# Shaping a nanobody against a TIGR02444 family protein

The target, a TIGR02444 family protein from *Asticcacaulis*: MSDTAFWDWALTAYAGDGVPSLCLELQDIYGQNVPLVLFAVWAGVRGLALDEETAEAAVDISRAYADTVVVPLRSIRQRMRAVVGDMDEVHRDALRTRVKALEVEAERAQMEALAALVGDGSADPENTARDNLLTVARLWARVVPRNPLYAFCDALSERGFLRYNA

The starting nanobody: QVQLQESGGGLVQAGGSLRLSCAASGTISSLVEMGWYRQAPGKEREFVATILSPFSIDYADSVKGRFTISRDNAKNTVYLQMNSLKPEDTAVYYCAVEDVYGDSPTYWGQGTQVTVSS

Predicted complex (target, then binder):
């Protein structure tokens, strides 16, 4: 499975009604890492249950990218949206454009590294998305926001991105 | 060259809702920041909401929780769902598309008027 399969899946999933708002809530209110959450669901849709070693690697990769690159760049991009007193508009805008590119490249690199952690899905996949989410969420933070994570899974299921056993 | 066409503006009473659409025509990069800005009479244009890649959505503090930005990549269209509208939201709303890599200039739409009566 190519590394771009996860990226392309995530872009399609994110376009679903209500999904962007749930991602923002998970990120801003509950401190979750959205690429990591999407990875857990994507692996689950493919019938891949994340074992402890794989989940720890996914969390480590995601924390490294978030802390080192993505969150700092996002902060810089957001601060450069407004007028900065002694910084002229032309140079501010040009720099902000380059920061946007770096932020996107860092997110894509994180997702490609996550996708590389897993192999092919099973021929008769079980939906393990909820279990995978709880596994990575426990490793990510001490408080696990179960209800928001389940609402996120439900939104994706309503749009055909996962199946629950009946 | 990219052309942007906004639609969905109009007159609505306070507490009401509107949905703005902005369709982009022409060839654009797959990686763009799309967003909404607004300008009230006598004021500078201000940021409302942007979407940069699927995981970077920003809102102005004044609209958080009330407005939702979304994007349909297949149609090169960005949407702004505006709920719980206030008279302070009255403005001309502009769509903008900016290439992430800076290979193209920022494109602006002509604007659509939103008027919220008390």
């Amino acid at each position: 499975m190519s590394d771009t399969a996860f990226w392309d899946w995530a872009l399609t999933a994110y376009a679903g009604d209500g999904v962007p708002s749930l991602c923002l809530e998970l990120q801003d209110i509950y401190g979750q890492n959205v690429p990591l959450v999407l990875f857990a669901v994507w692996a689950g849709v493919r019938g891949l249950a994340l074992d402890e070693e794989t989940a720890e690697a996914a969390v480590d990769i995601s924390r490294a990218y978030a802390d080192t690159v993505v969150v700092p760049l996002r902060s810089i991009r957001q601060r450069m949206r407004a007028v900065v007193g002694d910084m002229d508009e032309v140079h501010r805008d040009a720099l902000r454009t380059r920061v946007k590119a770096l932020e996107v490249e860092a997110e894509r690199a994180q997702m490609e590294a996550l996708a590389a952690l897993v192999g092919d899905g099973s021929a008769d996949p079980e939906n393990t998305a909820r279990d995978n989410l709880l596994t990575v969420a426990r490793l990510w933070a001490r408080v696990v926001p179960r209800n928001p994570l389940y609402a996120f899974c439900d939104a994706l299921s309503e749009r055909g991105f996962l199946r629950y056993n009946a | 060259q990219v052309q942007l066409q906004e639609s969905g503006g109009g007159l609505v009473q306070a507490g009401g809702s509107l949905r703005l659409s902005c369709a982009a025509s022409g060839t654009i990069s797959s990686l763009v920041e799309m967003g909404w800005y607004r300008q009230a009479p006598g004021k500078e244009r201000e940021f409302v909401a942007t979407i940069l890649s699927p995981f970077s959505i920003d809102y102005a503090d004044s609209v958080k929780g009330r407005f939702t930005i979304s994007r349909d990549n297949a149609k090169n269209t960005v949407y702004l769902q505006m709920n719980s509208l206030k008279p302070e939201d009255t403005a001309v709303y502009y769509c903008a598309v900016e290439d992430v890599y800076g290979d193209s200039p920022t494109y602006w739409g002509q604007g659509t008027q939103v008027t919220v009566s008390s």

The site is helical. Target residues W7, L11, Y14, V34, L38 and M111 form a largely hydrophobic pocket, while R77, R81 and K100 make a basic patch near V104. The binder's CDR2 spans both, with CDR1 and CDR3 alongside on the helix carrying K100.

Numbering runs sequentially along each chain, without an antibody scheme. Every structure and binding verdict here comes from computation, with no experiment behind it. Each mutant makes its swaps in the best binder so far, called the template.

## Around the target's K100 helix

What does E33L do to a glutamate that lies against target K100 and forms a salt bridge with it? Predicted affinity is far lower, and the mutant cannot be placed reliably. Leucine cannot pair with the lysine's charge, which is the likely cost.

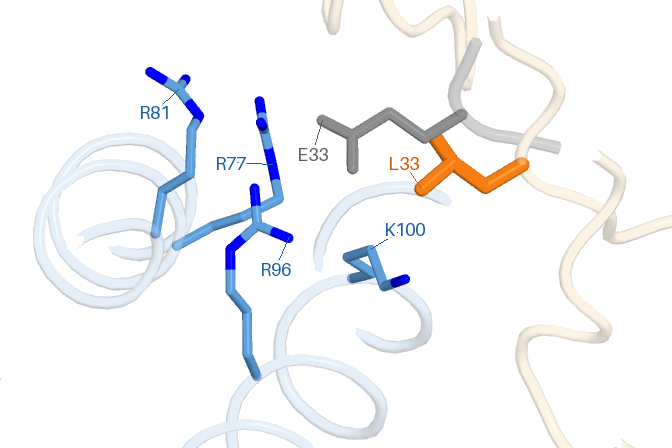
E33L near target R77, R81, R96 and K100, with the old side chain gray, the new one orange and target residues blue. These views use one predicted model apiece and draw its polar contacts as dashes; only those that persist from model to model count as bonds in the text.

How about Y101R, replacing a CDR3 tyrosine that rests on target A101? It is predicted to strengthen binding, and this mutant becomes the template. The arginine only grazes target E105, though their opposite charges may attract.

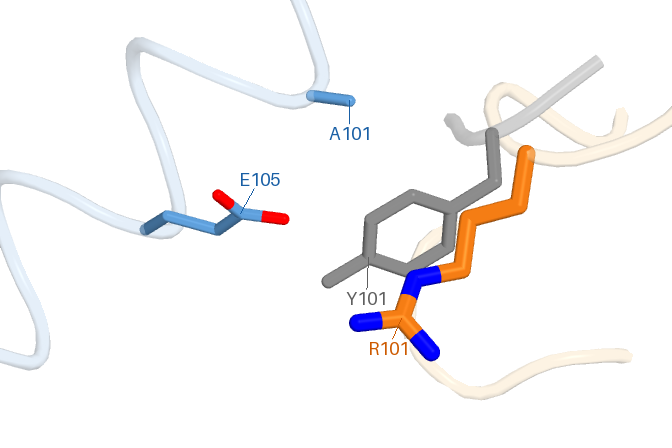
Y101R beside target A101 and E105.

## CDR2, the pocket and the arginines

Binder F55 sits among target Y14, V34, P35, L38, E107 and M111, so what happens when F55Y adds a hydroxyl? The modelled interaction gets much weaker, with no dependable pose. Burying a polar group in a snug, greasy pocket is probably costly.

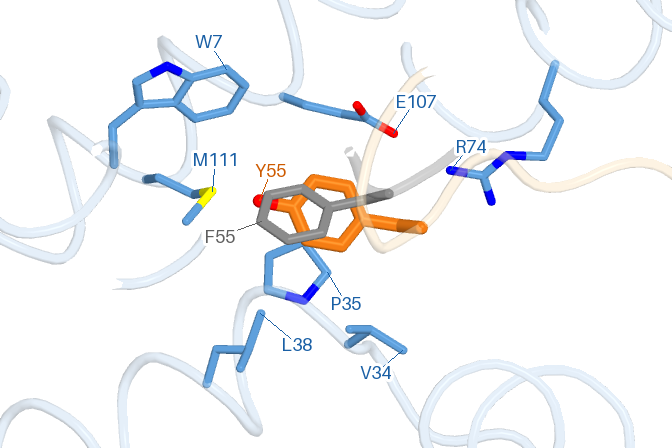
F55Y with target W7, V34, P35, L38, R74, E107 and M111.

What of S53L/D58E, where the serine brushes target L11, V104 and E107, and the aspartate pairs with R77 and R81 and hydrogen-bonds to Q78? Predicted affinity is about the same, so the template stays. The leucine settles against target L11 and Y14, while the glutamate keeps both salt bridges but loses Q78. The swaps may each be neutral, or may cancel out.

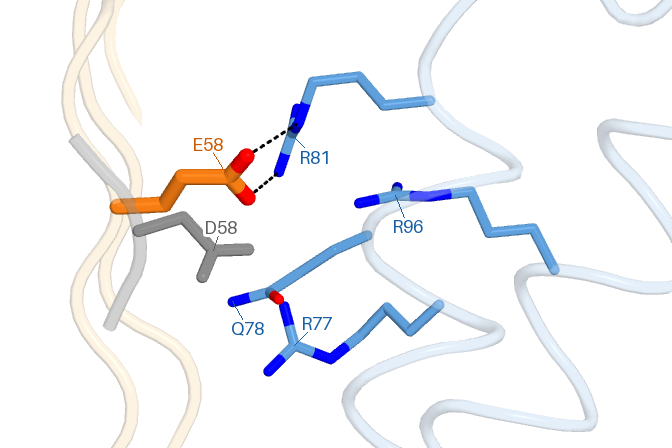
D58E with target R77, Q78, R81 and R96.

Binder T50 makes only light contact with target R81 in this template; how does T50L fare? It is predicted to impair binding severely, and no reliable pose emerges. A larger, nonpolar side chain may fit poorly beside the arginine.

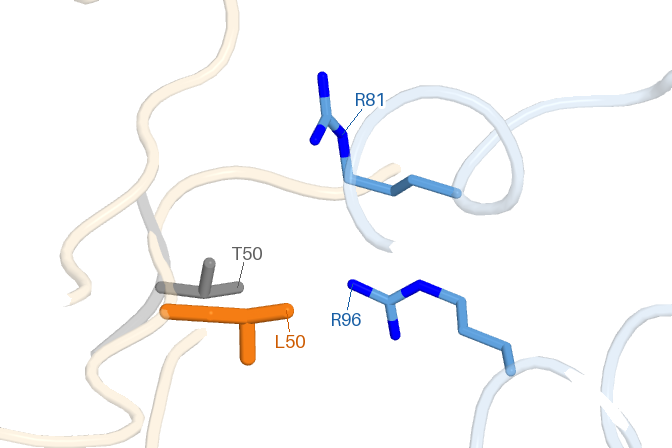
T50L near target R81 and R96.

What follows from I51R/P54G, when the isoleucine has no consistent partner and the proline lies against target W7, L11 and Y14? Predicted affinity is far higher, and both swaps enter the template. The arginine leans on target Y14, the glycine skims the pocket's rim, and binder V32 and L52 gain contacts along the K100 helix. Glycine may let the loop settle better, but neither swap can be credited alone.

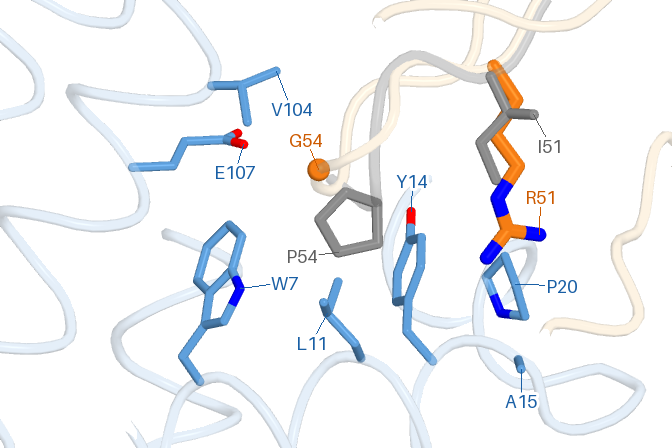
I51R/P54G with target W7, L11, Y14, A15, P20, V104 and E107.

And G54L/D58R, replacing that lightly touching glycine and the aspartate held by target R77, Q78 and R81? The pair is predicted to weaken binding greatly, leaving the pose uncertain. Leucine could crowd the rim, and the basic patch could repel the new arginine.

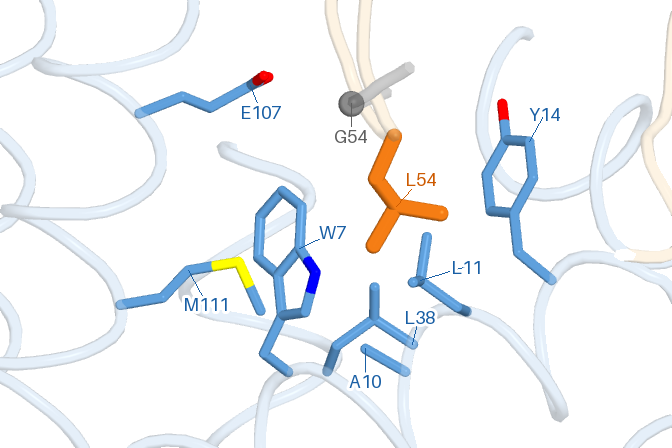
G54L with target W7, A10, L11, Y14, L38, E107 and M111.

## CDR1 and the tip of CDR2

Binder L31 has no stable target contact in this template, so what does L31D change? The modelled interaction gets far weaker. The aspartate just reaches target V104, and binder V32 loses its contacts, although binder R101 gains a salt bridge to target E105. A charge may be unwelcome beside this nonpolar surface.

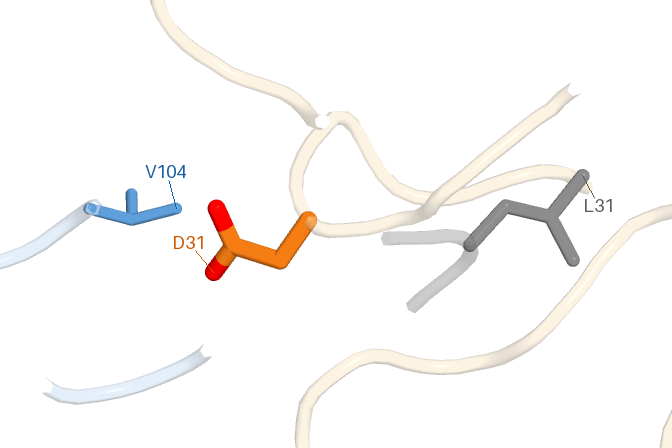
L31D near target V104, with the old binder laid onto the new pose.

What does F55G do, removing a ring surrounded by target W7, A10, L11, Y14, L38, E107 and M111? Predicted affinity is much lower. The glycine holds no lasting contact, and the binder sits differently. Together with F55Y, this suggests the pocket needs filling with something nonpolar.

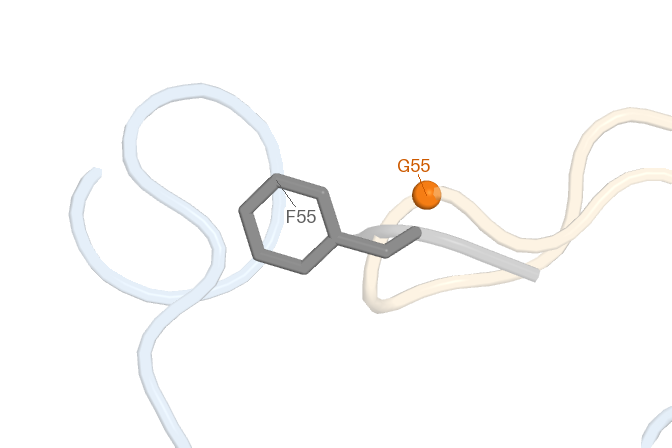
F55G, with the old binder laid onto the new pose and no target residue close enough to draw.

How does V32N play out, given that the valine lies against target K100 and A101? It is predicted to weaken binding. The asparagine finds no regular partner, and binder I57 leaves target Y14. Lost nonpolar packing may contribute, despite contacts gained elsewhere.

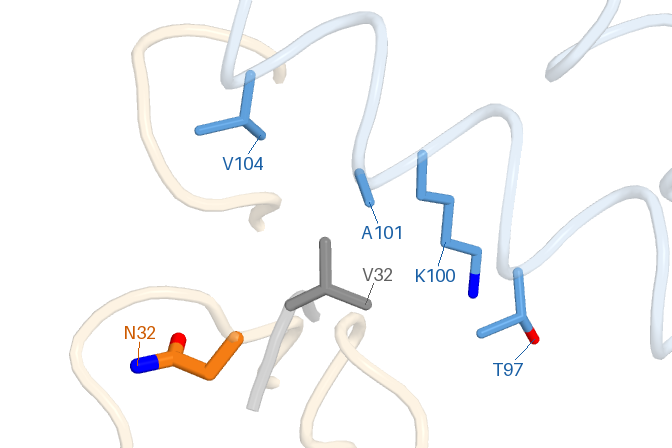
V32N with target T97, K100, A101 and V104.

## Across the site, from target Y14 to A101

Binder R51 leans on target Y14; what if R51F puts a ring there? Predicted affinity is essentially unchanged, and the template keeps arginine. Phenylalanine also rests on Y14, so packing may matter more here than charge. Binder V32 loses its contacts again, suggesting they are not essential in themselves.

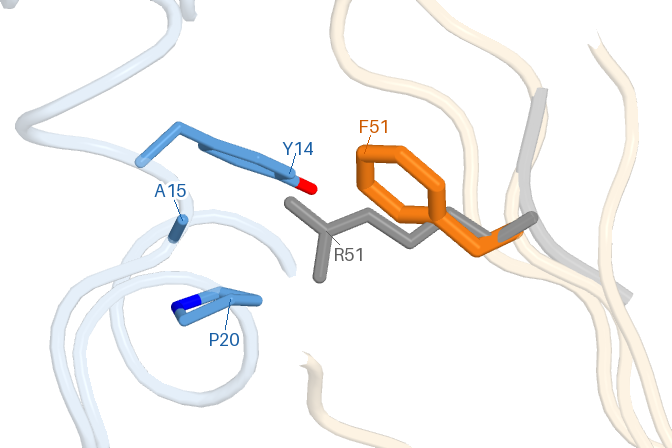
R51F beside target Y14, A15 and P20.

What comes of V32D/I57L, with the valine on target K100 and A101 and the isoleucine on Y14, P20 and L24? The modelled interaction gets much weaker. The aspartate makes no sustained contact, while the leucine keeps P20 and L24 but loses Y14. An unpaired charge or the altered branching could be responsible.

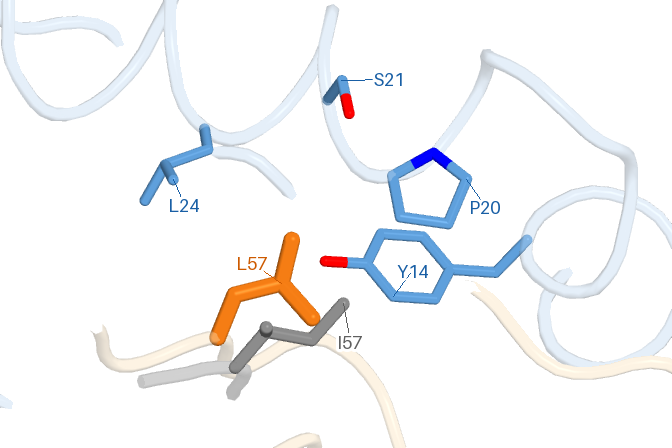
I57L with target Y14, P20, S21 and L24.

Binder L52 nestles among target R77, K100, E103 and V104, and binder S56 hydrogen-bonds to target R74 and E103. How does L52F/S56G do? Predicted affinity is far lower, and the model offers no trustworthy placement. The ring may be too bulky, and glycine has no hydroxyl for those bonds, but the effects cannot be separated.

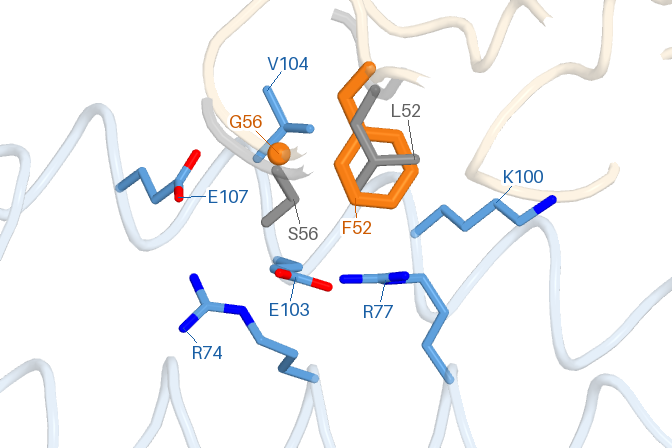
L52F/S56G laid onto the earlier design's pose, with target R74, R77, K100, E103, V104 and E107.

What about R51T/G54S, changing the arginine on target Y14 and the glycine at the pocket's rim? This is predicted to impair binding sharply, with no convincing pose. Threonine may fall short of Y14, or serine may disturb a turn that suits glycine.

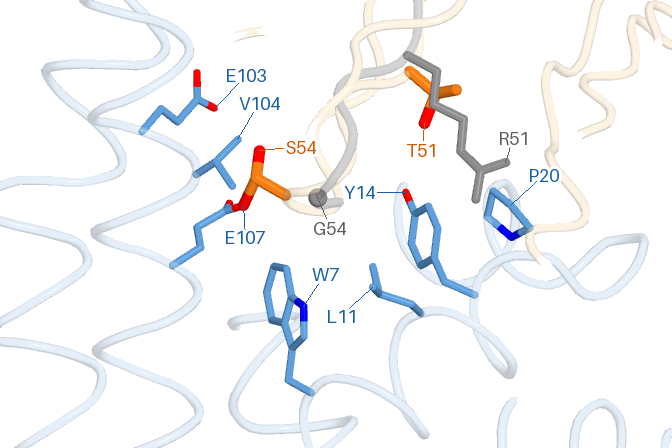
R51T/G54S with target W7, L11, Y14, P20, E103, V104 and E107.

Where does V32Y/V100L lead, when the first valine touches target K100 and A101, and the second T97 and A101? It is predicted to improve binding, and both swaps join the template. The leucine lies against target K100 and A101, the tyrosine has no settled contact, and binder L31 meets target V104. Leucine's longer reach may help, though the tyrosine could act indirectly.

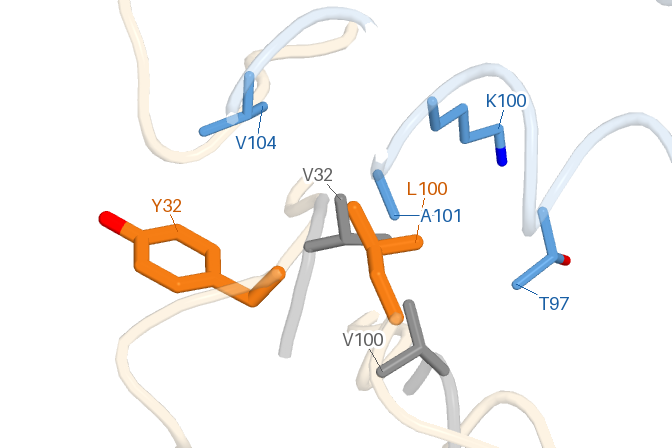
V32Y/V100L with target T97, K100, A101 and V104.

What is the effect of L52V/I57Y, with the leucine on target R77, K100 and V104 and the isoleucine on Y14, P20 and L24? Predicted affinity is much lower. The pose shifts, the valine keeps only R77, and the tyrosine hydrogen-bonds to Y14 but loses P20. Valine may be too short, or tyrosine may push the loop aside.

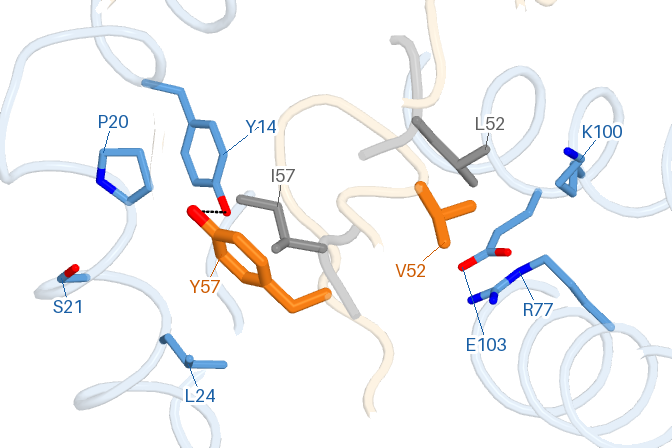
L52V/I57Y with target Y14, P20, S21, L24, R77, K100 and E103.

## The whole interface

The best design carries V32Y/I51R/P54G/V100L/Y101R, with a confidently modelled interface and far higher predicted affinity than the start.

Its sequence: QVQLQESGGGLVQAGGSLRLSCAASGTISSLYEMGWYRQAPGKEREFVATRLSGFSIDYADSVKGRFTISRDNAKNTVYLQMNSLKPEDTAVYYCAVEDLRGDSPTYWGQGTQVTVSS

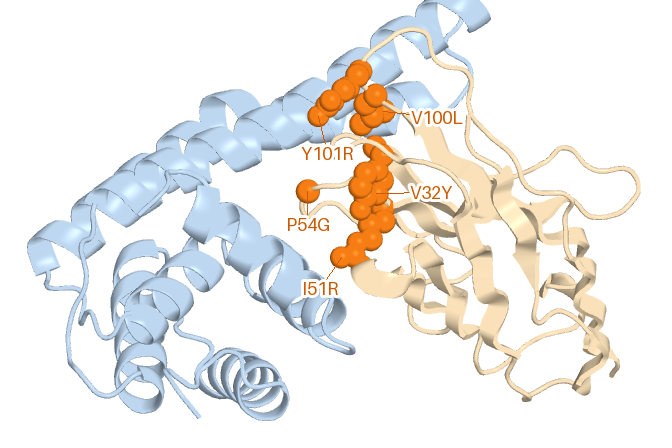
The final complex, with the target pale blue, the binder pale orange and side chains that differ from the start as orange spheres.

The predictions favor a nonpolar ring at binder position 55 to fill the pocket, and acids facing the basic patch: binder E33 at target K100 (joined by the untested E98), and aspartate or perhaps glutamate at 58 for target R77 and R81. They also favor threonine at binder position 50 and a long or aromatic side chain at 51 against target Y14. Binder L52, G54, S56, I57 and L100 look preferable too, though only paired swaps support them.

The changes to avoid, by these predictions, are adding a hydroxyl to the binder's F55 or removing its ring, replacing the acid at 33 or the threonine at 50 with leucine, and putting small polar or acidic side chains at 31 or 32. A positive charge at 58 is also suspect.